User: A glutamate sits at the rim of a hydrophobic groove on this target, an archaeal HTH arsR-type domain-containing protein. I have a 91-residue minibinder for that site.

Target: MESAMREKDISRLLTDEYAERILVATQTEPRSVQEISDRYNIPIAACYRKIHELEEAGFLKVAEIVTTPKGKTMKLYRSLLKSAVLVYEDGTFRVKFDFDYEKDINGKWIELNSSNGS

Starting binder: DEEIEVTEGNVSVTIESRGNTYTLTLRQDGDSPDDAEEVLEEVLRQLENRRKLRIFAPFFEELLQVVRPPPDAPFLVLFVFGLLRFLRRRQ

This is the structural model for those sequences.
Amino acid sequence: MESAMREKDISRLLTDEYAERILVATQTEPRSVQEISDRYNIPIAACYRKIHELEEAGFLKVAEIVTTPKGKTMKLYRSLLKSAVLVYEDGTFRVKFDFDYEKDINGKWIELNSSNGS
Amino acid sequence: DEEIEVTEGNVSVTIESRGNTYTLTLRQDGDSPDDAEEVLEEVLRQLENRRKLRIFAPFFEELLQVVRPPPDAPFLVLFVFGLLRFLRRRQ
């Protein structure tokens, strides 16, 4: 595998249709996987997989854990994205994201050097 | 060097060229479809006077079509995903 596989995976994620819907669904309020799947027409298994990919990449976080009336716990996910800076130069680009992190530490900028498709 | 800076309500877009480097910054502190549309219209208007930055006019025109009618989607997400698709198509 190439040394840039993590950047390539993030770049694909940022153009993925399900990833876009999930970030849309969670940008302003936290939501459960079931709620996202139902409201945005994402098959539930694919929704779980994409949410975990976004969480690993740092675009989603479990913002709340609630207890249902039956006593089960349910995770509510929120997109942390607050701003983006994109730098484009000579057919290449990179992005920096600012995340809203409300506890003791503000979110860190994540530099993403996206490759053009190959 | 050229620069556009547009702010409406909780949405801010800055576009800058310095030499061969283009920097686009989007910040959104809330979700208002009207603010997004107003920002995009003003960006497109200002691009008419910017020779270097006009390379992004097709992107902003396309994005304006996506925010009309107002989407349930936050502008920040639409902007980021749209811009990445636009830049990939230039290859």
């Amino acid at each position: 595998m190439e040394s840039a596989m993590r950047e390539k995976d993030i770049s694909r994620l940022l153009t993925d249709e399900y990833a876009e819907r999930i970030l849309v669904a969670t940008q302003t309020e936290p939501r459960s996987v079931q709620e996202i799947s139902d409201r945005y027409n994402i098959p539930i298994a694919a929704c779980y997989r994409k949410i975990h990919e976004l969480e690993e990449a740092g675009f989603l976080k479990v913002a709340e854990i609630v207890t249902t009336p039956k006593g089960k716990t349910m995770k509510l996910y929120r997109s942390l994205l607050k701003s983006a800076v994109l730098v484009y130069e000579d057919g290449t680009f990179r992005v920096k994201f600012d995340f809203d992190y409300e506890k003791d530490i503000n979110g860190k900028w994540i530099e993403l050097n996206s490759s053009n498709g190959s | 060097d050229e620069e556009i800076e547009v702010t409406e309500g909780n949405v801010s877009v800055t576009i800058e060229s310095r030499g061969n480097t283009y920097t686009l910054t989007l910040r959104q502190d809330g979700d208002s479809p009207d603010d997004a549309e107003e920002v995009l219209e003003e960006v497109l208007r200002q691009l008419e006077n910017r020779r270097k930055l006009r390379i992004f006019a097709p992107f902003f025109e396309e994005l304006l079509q996506v925010v009309r009618p107002p989407p349930d989607a936050p502008f920040l997400v639409l902007f980021v995903f749209g811009l990445l698709r636009f830049l990939r198509r230039r290859q």

How do they meet?

Reply: That glutamate, the target's E20, forms a salt bridge with binder R85. The binder's third helix fills the groove, while its third strand pairs with the target strand from K82 to Y88. Every structure and binding effect here is a model's prediction, plausible but never measured.

User: What does Q28L do? Binder Q28 shares a backbone hydrogen bond with target K82.

Reply: Predicted affinity falls sharply. L28 only grazes K82, although binder R27 gains a salt bridge to target D98. Leucine has the same backbone groups, so it may be shifting the strand's end out of position.

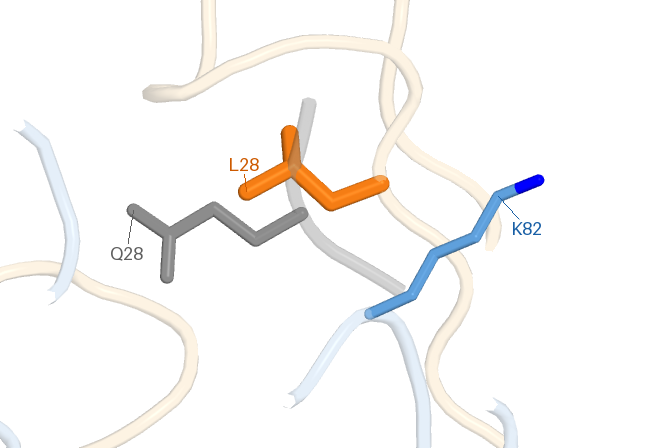
Q28L beside target K82, with the old side chain gray, the new one orange and target residues blue. In every panel, a dashed line is a polar contact in that particular model; the discussion ignores those that don't recur across predictions.

User: And A73W? This loop alanine rests against target V24.

Reply: The score is about level, so the parent stays. W73 still touches V24, and the larger ring apparently finds little more to grip.

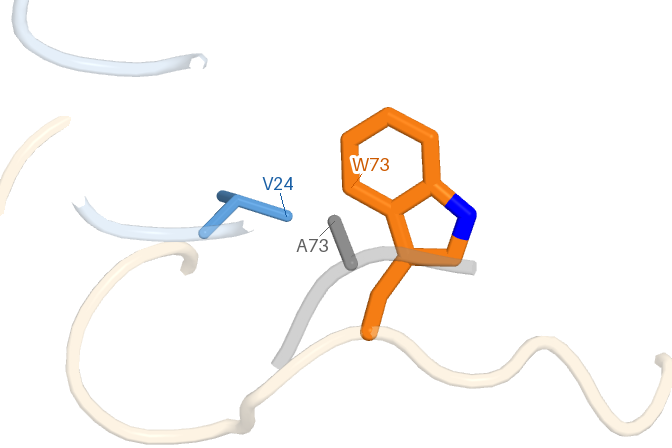
A73W next to target V24.

User: Take R27V+F81L+L87I+R90G. On the target, R27 touches S83, F81 covers L14, E20 and L23, L87 meets L86, Y88 and F93, and R90 brushes Y88.

Reply: This design is much less likely to bind, by the model. V27 keeps S83, but L81 retains only E20, I87 loses Y88, and binder V77 leaves target L23 and V24. Thinner helix packing is a plausible cause, though no substitution is isolated.

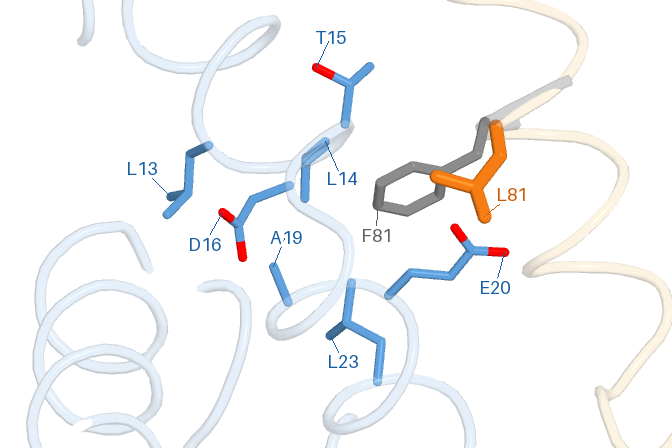
F81L among target L14, E20, L23 and their neighbors.

User: What about L24K+L26R+L78D+L84M? L24 and L26 pair with the backbone of target L86 and A84, L78 skims E20, and L84 contacts L14, L86 and F93.

Reply: It is a large predicted loss, and the model cannot place the binder reliably. Swapping several leucines for charged residues could disrupt both the fold and the interface.

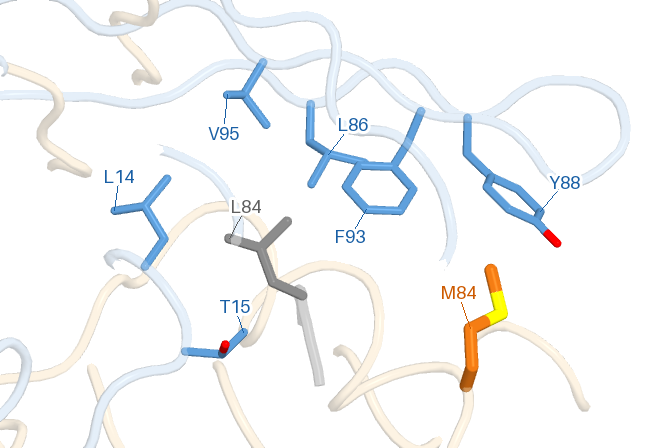
L84M, overlaid on the parent's pose, near target L14, L86 and F93.

User: N20D+L76Y+L78Q+R90A? L76 lies against target L81, K82 and S83. N20 grazes Y88, E89 and D90, while L78 and R90 lightly touch E20 and Y88, respectively.

Reply: By the score it is far inferior, with no dependable binding geometry. Tyrosine may be too bulky at 76, but the other substitutions could share the blame.

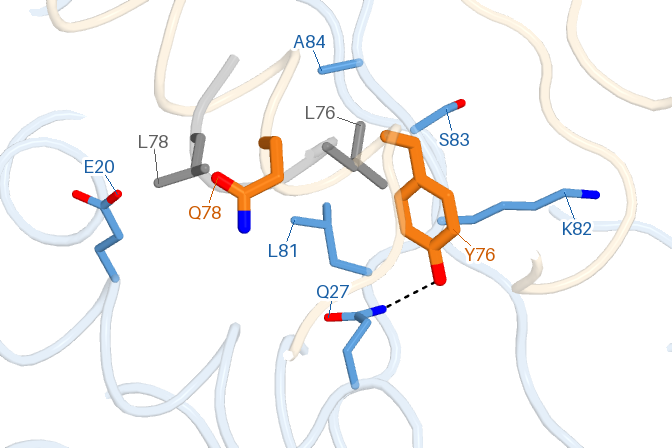
L76Y and L78Q with target E20, Q27 and L81 through A84.

User: How does L83E fare alone? Binder L83 leans on target L86.

Reply: Predicted affinity drops steeply, and the binder's placement becomes uncertain. A carboxylate against a leucine would probably give up its water without finding a polar partner.

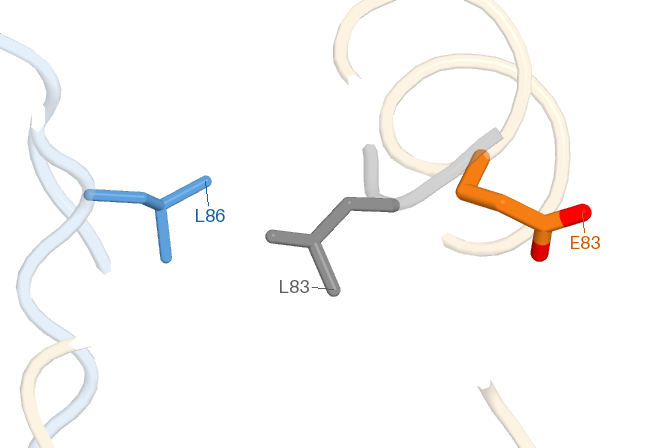
L83E, overlaid on the parent's pose, beside target L86.

User: Consider T21R+L84F. T21 hydrogen-bonds to target E89, and L84 sits against L14, L86 and F93.

Reply: That is a predicted gain, and it becomes the parent. R21 forms a salt bridge with E89 and touches V87, despite the like charge of target R94 nearby. F84 keeps L14 and trades L86 and F93 for I10, S11, V95, F97 and L112. The ring seems to fill the groove better, but either substitution could be responsible.

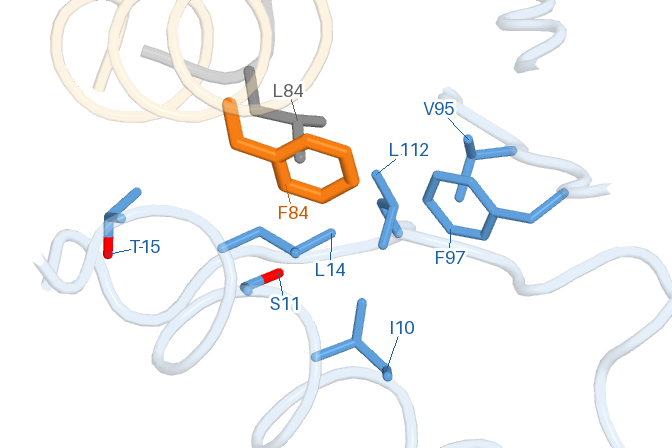
L84F surrounded by target I10, S11, L14, T15, V95, F97 and L112.

User: What happens with L26G? L26 makes a backbone hydrogen bond to target A84.

Reply: The design is more likely to bind, by the model, and is the new parent. G26 keeps the same bond, so the contacts don't explain the gain. Removing the side chain may relieve crowding.

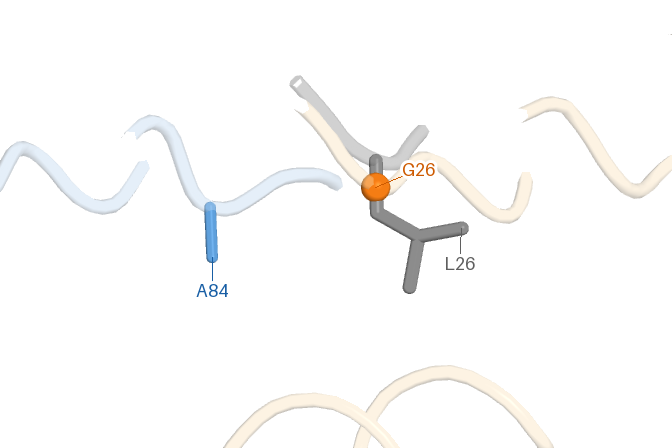
L26G opposite target A84.

User: And F81Y? The ring lies on target L14, A19, E20 and L23.

Reply: Predicted affinity falls a long way. Y81 hydrogen-bonds to the backbone of L13 and E20 but loses A19 and L23, and binder F84 loses I10 and V95. Accommodating the hydroxyl seems to cost more in packing than the bonds repay.

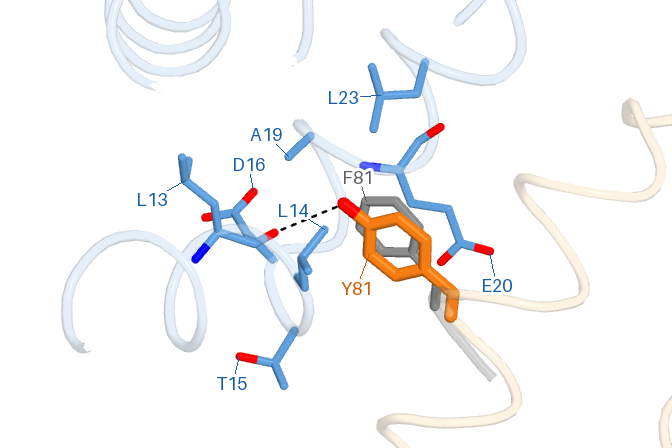
F81Y amid target L13, L14, A19, E20 and L23.

User: G26E? The glycine pairs with the backbone of target A84.

Reply: This one is far inferior by the score. The backbone bond survives, so again the contacts offer no explanation. Glycine outranking both leucine and glutamate suggests a cramped position.

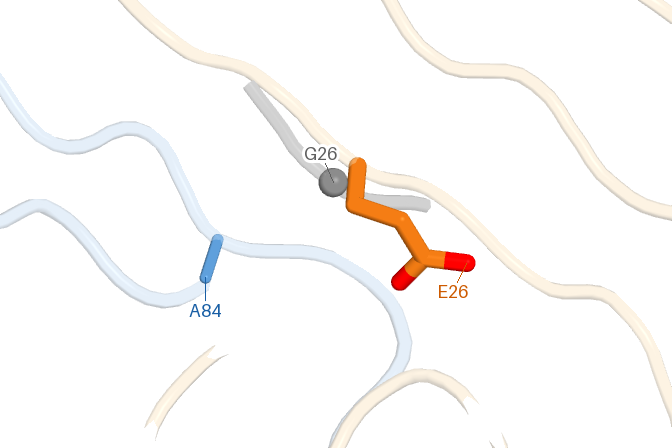
G26E across from target A84.

User: What of T23V+L24K+R27L+D29E? T23 touches target V87, L24 pairs with L86, R27 contacts S83, and D29 brushes K82.

Reply: The model rates it much less likely to bind. V23 takes over the backbone bond to L86, K24 moves to V85, and binder R21 leaves E89 for Y88. L27 only skims K82, and E29 has no lasting contact. The strand appears to slip by one residue, perhaps because lysine avoids the leucine's nonpolar surroundings.

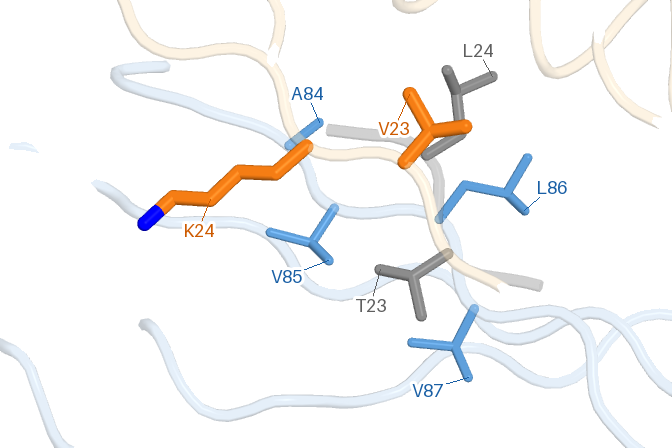
T23V and L24K along target A84 through V87.

User: L24R+L76R? L24 pairs with target L86, and L76 rests on L81 through S83.

Reply: A heavy predicted loss follows, and no reliable pose emerges. Both positions plausibly need nonpolar side chains, though their effects cannot be separated here.

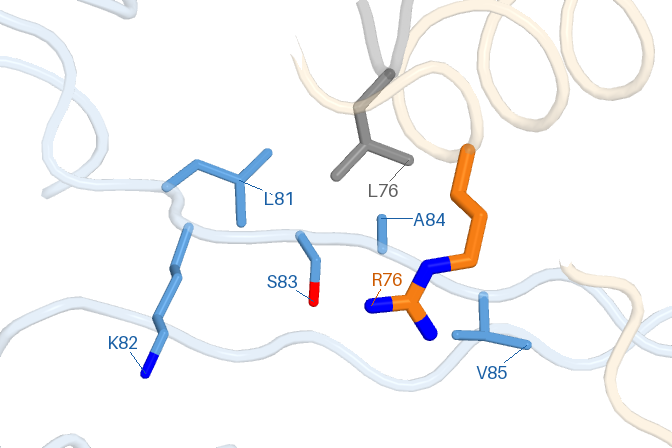
L76R near target L81 through V85.

User: How about F81P, at the ring covering target L14, A19, E20 and L23?

Reply: Predicted affinity plunges. P81 reaches only L14, while binder V80 loses L14 and F84 loses I10 and F97. Proline probably both empties the pocket and distorts the helix.

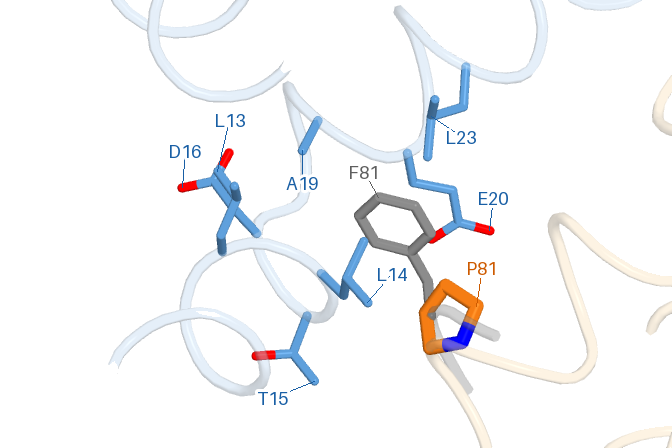
F81P with target L14, A19, E20, L23 and nearby residues.

User: Take L24F+F79W. L24 has its backbone bond to target L86, and F79 just reaches A84.

Reply: It is inferior by the score. F24 keeps the bond and adds packing with L86, and W79 settles against A84. However, binder V80 loses L14, and F84 loses I10 while gaining T15 and L86. The extra bulk may nudge the helix from its seat.

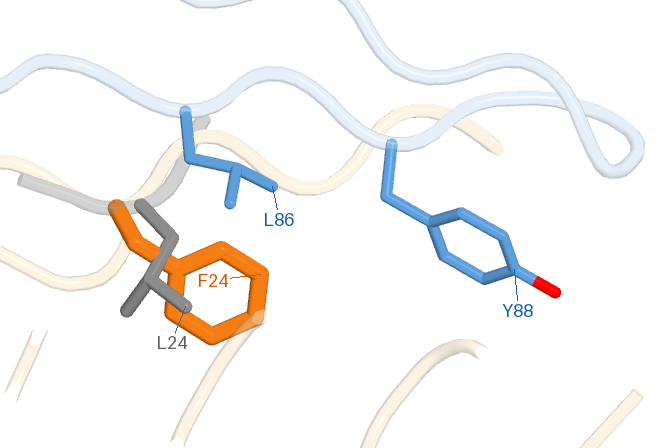
L24F beside target L86 and Y88.

User: And V77Q? The valine contacts target L23 and V24.

Reply: That brings a large predicted loss. Q77 keeps L23 and hydrogen-bonds to Q27 and S79, but loses V24, and binder F84 loses V95. Polar bonds seem a poor substitute for nonpolar cover here.

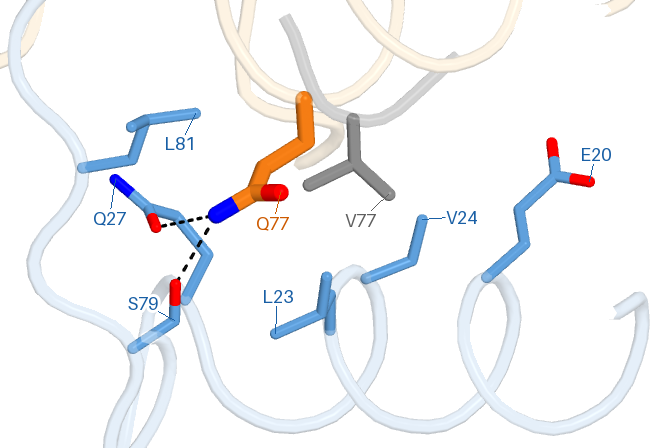
V77Q among target L23, V24, Q27 and S79.

User: S17V+R21T+L76I+F84L? S17 has no persistent contact, R21 touches target V87 and E89, L76 meets L81 through S83, and F84 spans I10, S11, L14, V95, F97 and L112.

Reply: Binding is less likely, by the model. V17 stays clear of the target, T21 hydrogen-bonds to E89, and I76 keeps the leucine's partners. L84 holds only L14 and L112, so an underfilled groove is a reasonable suspect, but 21 and 84 again change together.

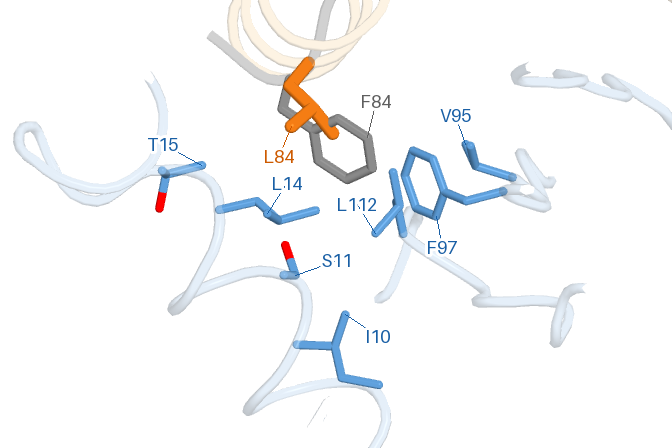
F84L with target I10, L14, V95, F97 and L112.

User: What about S12T+N20E+R21T+R90L? N20 hydrogen-bonds to target D90, R21 lies along V87 and E89, and neither S12 nor R90 holds a contact.

Reply: Predicted affinity falls greatly, and the binder shifts. T12, E20 and T21 make no stable contact, and binder Y22 loses its backbone bond to target Y88. Binder L90 meets F93, and F56 moves onto L86, Y88 and F93. Placing a glutamate near the acidic E89 and D90 while removing the arginine may release this end of the strand.

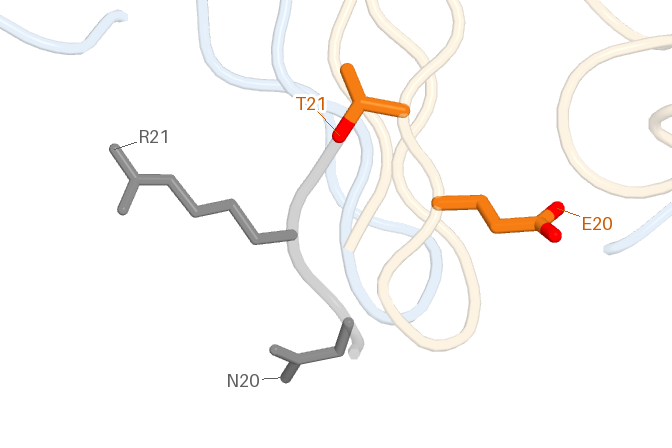
R21T and N20E, with the parent overlaid on the new pose and no target residue near enough to draw.

User: And P70R+L76I+V77I+R90Q? P70 and R90 make no regular contact, L76 touches target L81 through S83, and V77 touches L23 and V24.

Reply: This design is superior by the score and replaces the parent. R70 forms a salt bridge with target E20, I76 keeps the same partners, I77 adds Q27 and L81, and Q90 reaches F93. Charge pairing and fuller packing could both help, but their shares are unknown.

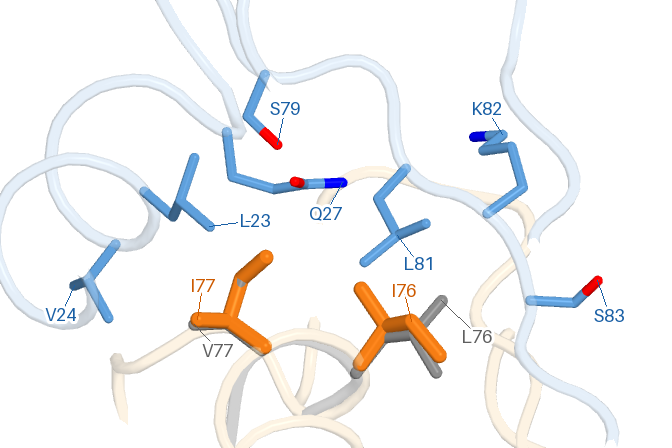
V77I and L76I against target L23, V24, Q27 and L81 through S83.

User: Which design comes out best overall?

Reply: That one, which carries T21R+L26G+P70R+L76I+V77I+L84F+R90Q. It is far more likely to bind than the start, by the model, and its interface is predicted with confidence.

Final binder: DEEIEVTEGNVSVTIESRGNRYTLTGRQDGDSPDDAEEVLEEVLRQLENRRKLRIFAPFFEELLQVVRPRPDAPFIILFVFGLFRFLRRQQ

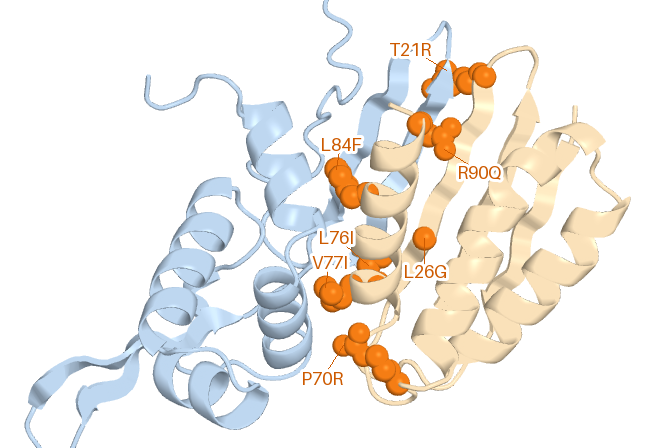
The final complex, with the target pale blue, the binder pale orange and the substituted side chains as orange spheres.

User: So what does this target want from a binder?

Reply: The predictions favor a strand held in register, with binder Y22, L24, G26 and Q28 pairing with the backbone of target Y88, L86, A84 and K82. Glycine is the best residue tried at 26, and glutamine beats leucine at 28.

They also favor a nonpolar helix face: aliphatic side chains at binder 76, 77, 80, 83 and 87, phenylalanine at 81 over target L14 and L23, and probably phenylalanine at 84, reaching I10, V95 and F97. Charges fit at the edges, with binder R70 and R85 by target E20 and R21 by E89, although none is tested alone.

They disfavor charge at binder 26 or 83, glutamine at 77, and tyrosine or proline at 81. Designs with charge at 24 or 76, or larger rings at 24 and 79, also fare poorly, though only combinations are tested. At 77 and 81, new hydrogen bonds do not appear to make up for lost hydrophobic packing.